Binder design against a Parabacteroides acetyltransferase domain protein

The target is a maltose/galactoside acetyltransferase domain-containing protein from Parabacteroides, possibly one domain of it.

Target sequence: MKEINNYQRFLSGEYCNYLDAEVLEMIVKTQKCLSVLNDITTTEKERKEILSKMLGSIGIHSSIGYNFTCQCGKHIFIGEKTIINNNCTMMDENHIHIGDRVRLLAKKHKNTRPYIECKKGVNLIND

Starting minibinder: MTEKELEELQKVGDSALPEIPLDEPEVLMILLNELNGKNYIVQFRVYEEDGEVKAEILSVEEQN

A model of the two together, with the target as the first chain:
Amino acid sequence: MKEINNYQRFLSGEYCNYLDAEVLEMIVKTQKCLSVLNDITTTEKERKEILSKMLGSIGIHSSIGYNFTCQCGKHIFIGEKTIINNNCTMMDENHIHIGDRVRLLAKKHKNTRPYIECKKGVNLIND
Amino acid sequence: MTEKELEELQKVGDSALPEIPLDEPEVLMILLNELNGKNYIVQFRVYEEDGEVKAEILSVEEQN
Repeated sequence: MKEINNYQRFLSGEYCNYLDAEVLEMIVKTQKCLSVLNDITTTEKERKEILSKMLGSIGIHSSIGYNFTCQCGKHIFIGEKTIINNNCTMMDENHIHIGDRVRLLAKKHKNTRPYIECKKGVNLIND
Repeated sequence: MTEKELEELQKVGDSALPEIPLDEPEVLMILLNELNGKNYIVQFRVYEEDGEVKAEILSVEEQN
């Protein structure tokens, strides 16, 4: 009988131990990437490098605006020619797939930060 | 979802058009919007017709 490990439980949205080293290491690495990504002194070239390192994938000619945050980063997959506007939050405990030529904007209600919460997978595909 | 609610989402989409870089023949605009106490993910096809930028609702999904 094969056991489902804690990371697979985290990915599926099942109860898991967030103190597990694998999950914590991923989250800490992502927080470091976000700190650099959102620093006003970070160049556009450095932002592209950080995004490629932090995300699961990001296609050519795609960008993410300022003040971006996410939980994992590695569960976010972005196609080509896609622009994620400023101030987006992606809670990518499960996979978030965003296709090609997407313009993602959040219209916020007063005093709330726009976000995408994904517990069962979100697919935003332009085909 | 009611016809009136769809009209409101269309208005929100139309109001967002000036913020959309349309450097491709068409793009998918995704709005995260609150309506009547519920949060929606609204996907729009954004394109140009007769010199006018337009938005067409493709889908509406409640986010909770």

All structures and binding outcomes here come from computation, and none has been measured.

1. Relative to the parent (the best design so far, here the starting one), E19R makes a poorer predicted binder. The binder's Glu19, in helix 1, rests against the target's Leu105 and forms a salt bridge with its Lys107. The variant has no reliable placement on the target. Arginine probably turns an attraction to that lysine into a repulsion, and Glu19 stays.

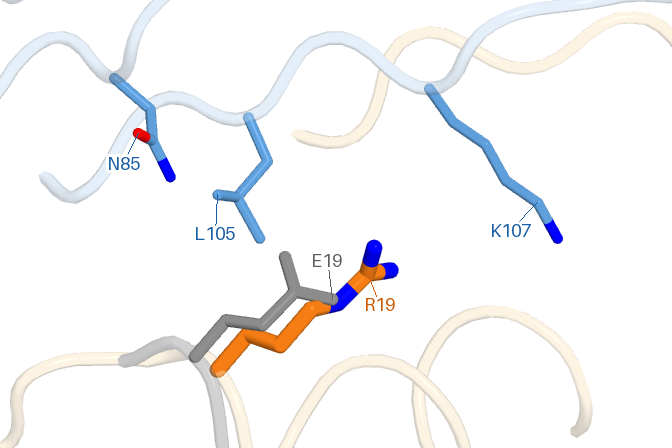
E19R near the target's Asn85, Leu105 and Lys107, with the old side chain gray, the new one orange and target residues blue. Here and below, any dashes link polar atoms that lie close in one sampled model; the text goes by what most predictions agree on, which may be fewer bonds.

2. With K54V in the binder, predicted affinity rises. Position 54 lies in strand 3, and neither lysine nor valine keeps up a contact with the target. Valine favors β-strands and may steady the binder's own sheet, but the contacts do not explain the gain. This variant becomes the parent.

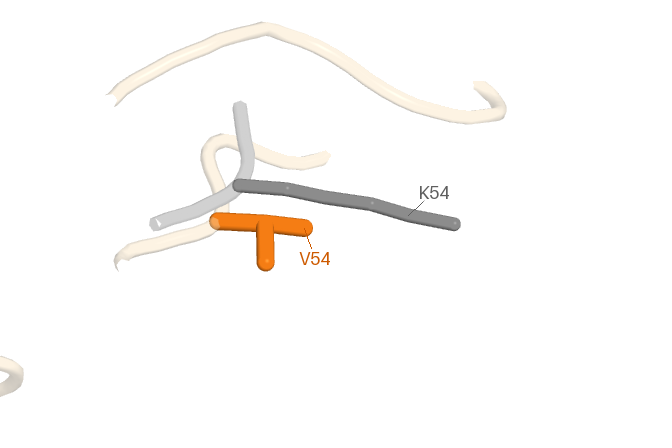
K54V, with no target residue close enough to draw.

3. Predicted affinity for the A16S and V53E variant goes up. In the binder's helix 1, Ser16 only grazes the target's Leu105 and Lys107, as Ala16 does. Position 53, in strand 3, has no lasting target contact before or after. The contacts offer no clear cause, and neither swap can take the credit alone. Both carry forward.

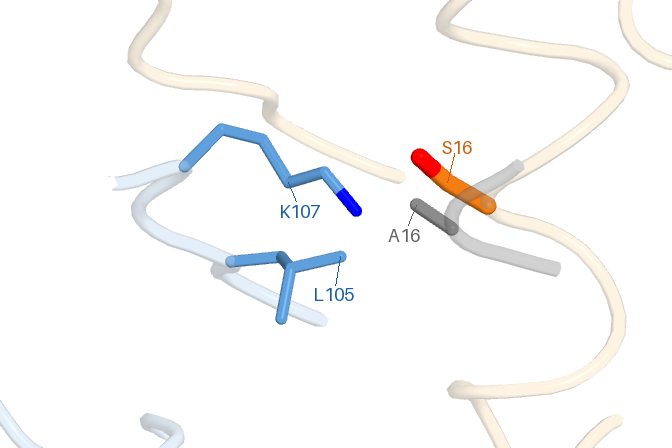
A16S beside the target's Leu105 and Lys107.

4. The I30M variant is expected to bind much worse. Ile30 sits in the binder's strand 1, its backbone hydrogen-bonded to the target's Arg103 and Leu105 and its side chain nestled among Val102, Leu104 and Leu124. With methionine, the complex cannot be modelled with confidence. The site seems to need more than hydrophobicity, perhaps isoleucine's compact, branched shape. The parent stands.

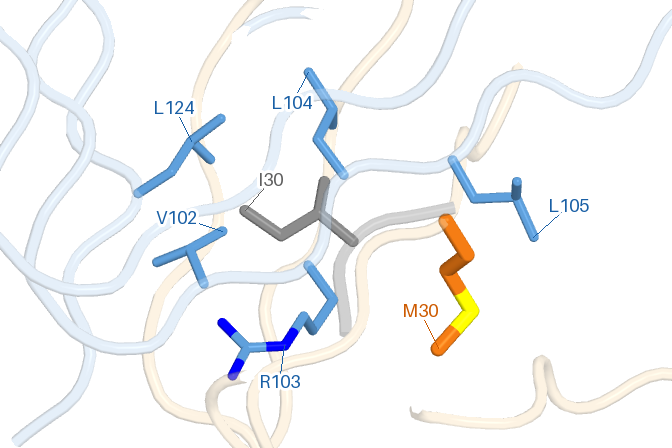
I30M laid onto the parent's pose, with the target's Val102, Arg103, Leu104, Leu105 and Leu124.

5. P21E and I30T, placed together in the parent, shift predicted binding sharply for the worse. The binder's Pro21, in a loop, leans on the target's Ile83 and makes a backbone hydrogen bond to Arg103. No dependable pose emerges for the variant. Glutamate may loosen the loop, while threonine keeps Ile30's branching but brings a hydroxyl to the target's hydrophobic patch. Either could be responsible, and both are dropped.

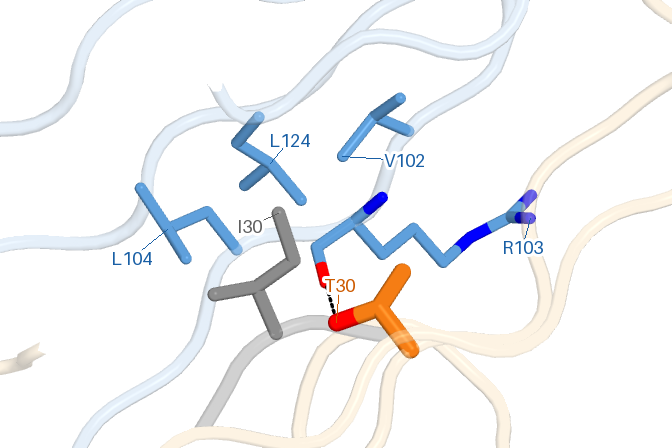
I30T with the target's Val102, Arg103, Leu104 and Leu124.

6. The predicted affinity conferred by L32I trails that of the parent. Leu32, in the binder's strand 1, fits against the target's Leu104, Ala106, Pro114, Tyr115 and Ile116. Isoleucine keeps the backbone hydrogen bonds to Leu105 and Lys107, but its packing shrinks to Tyr115 and Ile116. The binder's Pro21 also loses hold of the target's Ile83 and Arg103. Branching nearer the backbone apparently fills this pocket less well, so Leu32 remains.

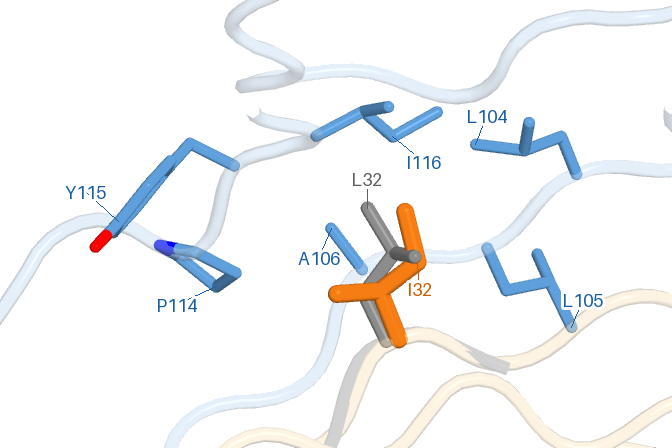
L32I among the target's Leu104, Leu105, Ala106, Pro114, Tyr115 and Ile116.

7. Compared with the parent, I20V makes a far poorer predicted binder. The binder's loop residue Ile20 lies against the target's Arg103, whereas the shorter valine has no stable contact, and the pose moves. The binder's Pro21 loses the target's Ile83 and Arg103, and its Asp23 loses a salt bridge to Arg103. The binder's Glu26 now pairs with that arginine and its Val27 makes a backbone hydrogen bond to the target's Arg101, evidently without compensating. Isoleucine's extra carbon may help seat the whole loop, and the swap is discarded.

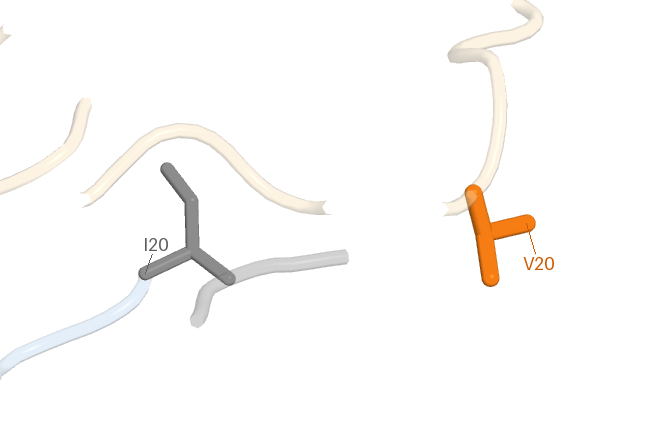
I20V, with the old binder laid onto the new pose and no target residue close enough to draw.

8. When N39F goes into the binder, predicted affinity climbs. Asn39, in strand 2, has no persistent contact with the target, but phenylalanine reaches the target's Pro114 and Tyr115. The binder's Pro21 also gains packing against the target's Arg103. Aromatic rings sit well against proline and tyrosine, so the added nonpolar contact is a plausible cause. This is the new parent.

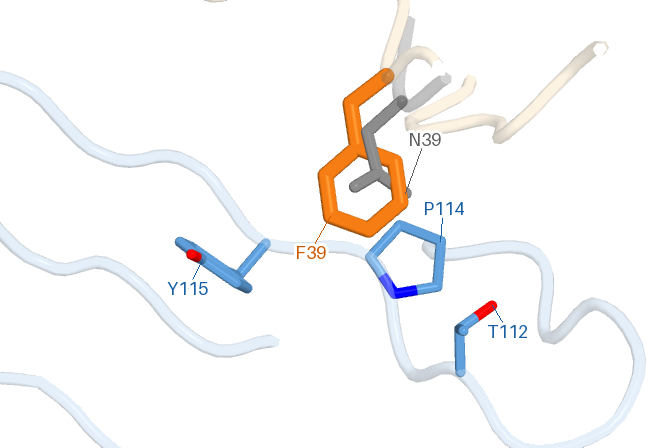
N39F near the target's Thr112, Pro114 and Tyr115.

9. Predicted affinity for the E24L variant goes down steeply. Glu24, in the binder's loop before strand 1, forms a salt bridge with the target's Lys81 and lies along its Arg101. The leucine variant finds no convincing position on the target. A neutral, greasy side chain likely suits this positively charged corner poorly. Glu24 is kept.

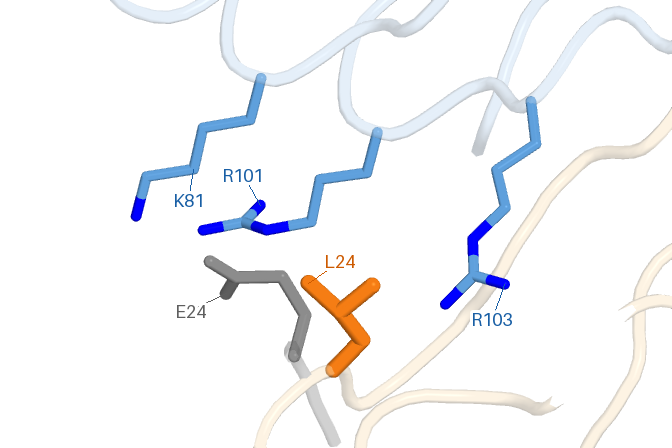
E24L with the target's Lys81, Arg101 and Arg103.

10. The M29E variant binds much worse, by prediction. Met29, in the binder's strand 1, only brushes the target's Arg103 and Leu105, yet with glutamate the binding mode becomes uncertain. Such light contacts do not explain so large a loss. A charge here might disturb the strand or the binder's own packing. The parent is unchanged.

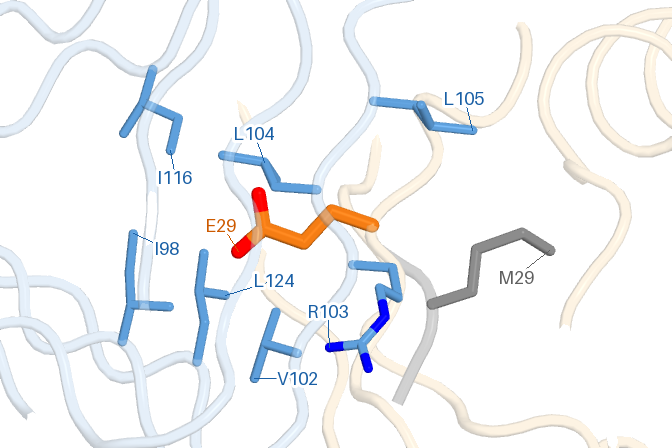
M29E laid onto the parent's pose, with the target's Ile98, Val102, Arg103, Leu104, Leu105, Ile116 and Leu124.

11. Adding E24W and N64H to the parent shifts modelled binding strongly in the unfavorable direction. Tryptophan cannot replace the salt bridge from the binder's Glu24 to the target's Lys81, and Asn64, at the binder's C-terminus, has only glancing contact with the target's Glu117. The variant yields no trustworthy complex. Given E24L, the lost charge is the likelier cause, though N64H is not tested separately. Neither is retained.

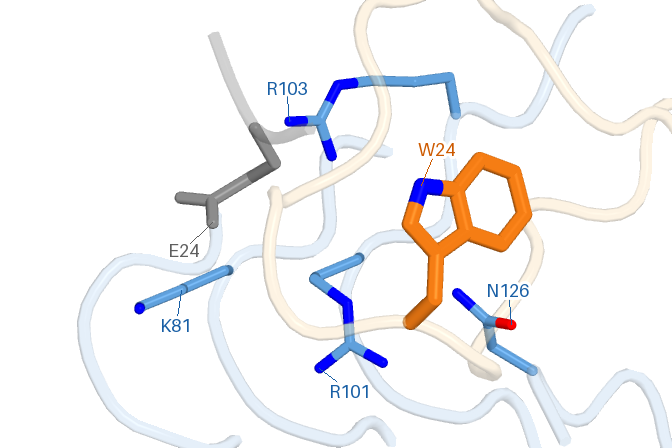
E24W laid onto the parent's pose, with the target's Lys81, Arg101, Arg103 and Asn126.

12. The computed affinity conferred by I57L exceeds the parent's. Neither side chain at this position in the binder's strand 3 holds a contact with the target. Elsewhere, the binder's Glu19 gains packing against the target's Leu105. Leucine may adjust how helix 1 sits on the binder's sheet, though that is conjecture. The variant takes over as parent.

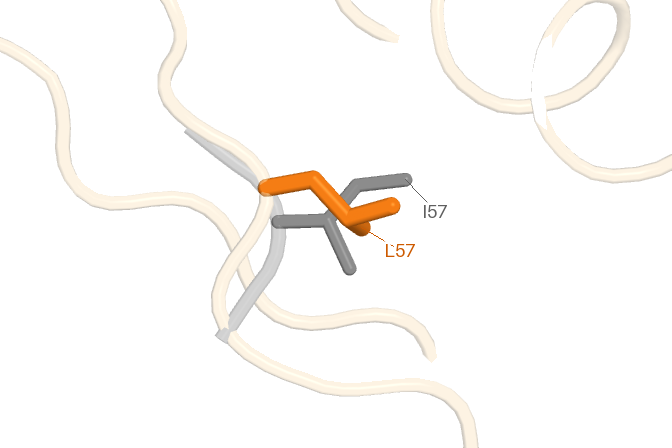
I57L, with no target residue near enough to draw.

13. Relative to the parent, L28R with I30L gives a much poorer predicted binder. Leu28, in the binder's strand 1, makes backbone hydrogen bonds with the target's Arg101 and Arg103 and touches Val102 and Asn126. The variant cannot be placed with any certainty. Arginine adds positive charge to an already basic region, and leucine alters the shape that Ile30 presents to the target's Val102, Leu104 and Leu124. Their effects cannot be separated, and both are set aside.

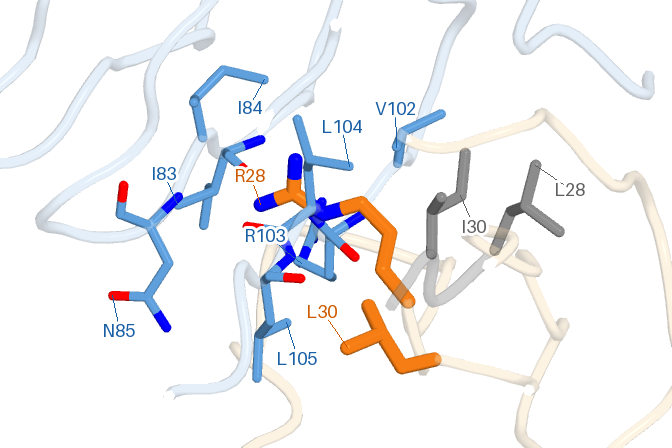
I30L and L28R laid onto the parent's pose, with the target's Ile83, Ile84, Asn85, Val102, Arg103, Leu104 and Leu105.

14. With L31Y in the binder's strand 1, predicted affinity falls a long way. Tyrosine contacts the target's Leu105 and Lys107, just as leucine does, and the binder's Met29 gains contact with Leu105. However, the binder's Val12 loses the target's Lys107, and its Leu32 loses both Ala106 and the backbone hydrogen bond to Lys107. The larger ring may pry this end of the paired strands apart. Leu31 stays.

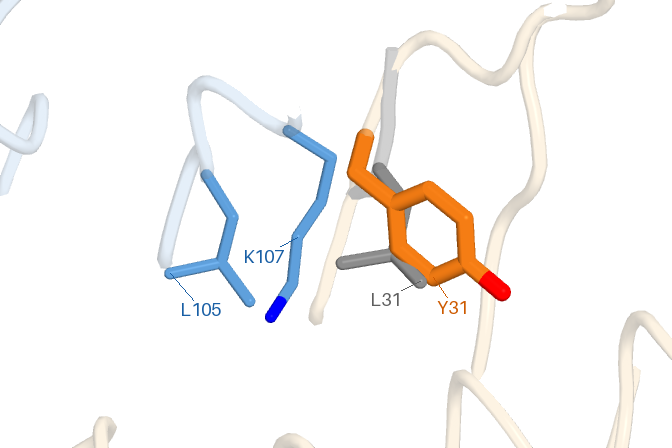
L31Y beside the target's Leu105 and Lys107.

15. Predicted affinity for the N33D and E34D variant drops markedly. In the binder's strand 1, Asn33 skims the target's Lys107 and Pro114, while Asp33 meets His109 and hydrogen-bonds to its backbone. The binder's Glu34 hydrogen-bonds to the target's Thr112, but the shorter Asp34 scarcely reaches Thr112 or His109. The binder's Leu32 also loses the target's Ala106 and Pro114, and its Gln63 loses Ile116. These losses seem to outweigh the new bond, though neither swap is isolated. The parent stands.

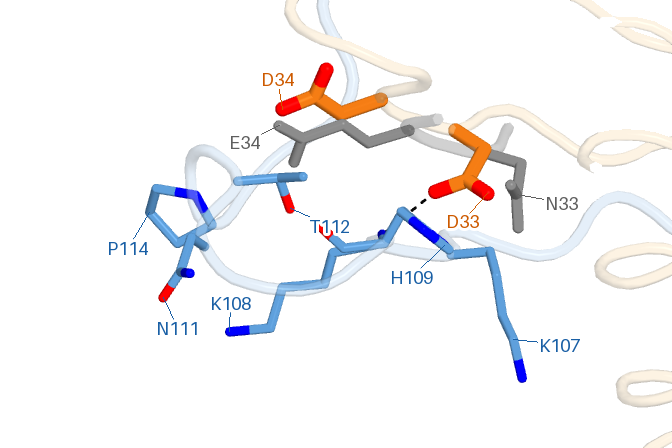
E34D and N33D with the target's Lys107, Lys108, His109, Asn111, Thr112 and Pro114.

16. The L32A variant is predicted to bind far worse. The binder's Ala32 retains the backbone hydrogen bonds to the target's Leu105 and Lys107 and still touches Ala106 and Ile116, but gives up Leu104, Pro114 and Tyr115. The binder's Phe39 also loses the target's Pro114, and its Gln63 loses a hydrogen bond to the target's Tyr115 backbone. As with L32I, strand pairing seems insufficient when the pocket is poorly filled. The swap is not kept.

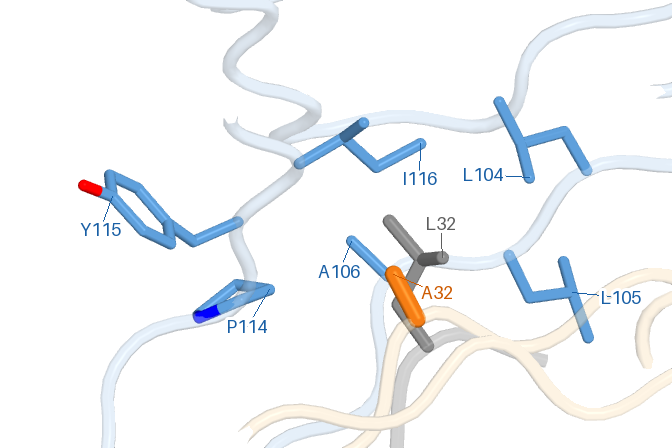
L32A among the target's Leu104, Leu105, Ala106, Pro114, Tyr115 and Ile116.

The best design overall is variant 12, carrying A16S, N39F, V53E, K54V and I57L. It is predicted to bind far better than the starting design, with a confidently modelled interface.

Final sequence: MTEKELEELQKVGDSSLPEIPLDEPEVLMILLNELNGKFYIVQFRVYEEDGEEVAELLSVEEQN

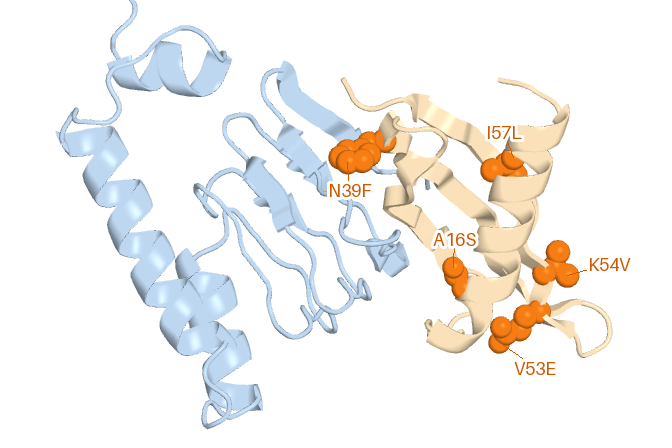
The final complex, with the target pale blue, the binder pale orange and the side chains that differ from the start as orange spheres.

The predictions favor a binder that pairs a strand with the target's Arg101 to Lys107 stretch through the backbones of Leu28, Ile30 and Leu32. The binder's Ile30 suits the target's Val102, Leu104 and Leu124, and its Leu32 fills the pocket running from Leu104 and Ala106 to Pro114, Tyr115 and Ile116. An aromatic ring at binder position 39 extends this nonpolar contact over the target's Pro114.

Around that core, the models favor acidic binder residues facing basic target ones: Glu19 to Lys107, Asp23 to Arg103 and Glu24 to Lys81. The binder's Ile20 and Pro21 appear to seat its loop at the target's Arg103. In the final model, the binder's Ser16, Glu34 and Gln63 add hydrogen bonds to the target's Lys107, Thr112 and the backbone of Tyr115 and Glu117, respectively. Binder positions away from the target, such as 54 and 57, leave room for predicted gains.

The predictions argue against reversing the binder's charge at 19 or removing it at 24, shortening Ile20, introducing glutamate at 29 or a bulky ring at 31, and reshaping Ile30 or Leu32, even with another hydrophobic side chain.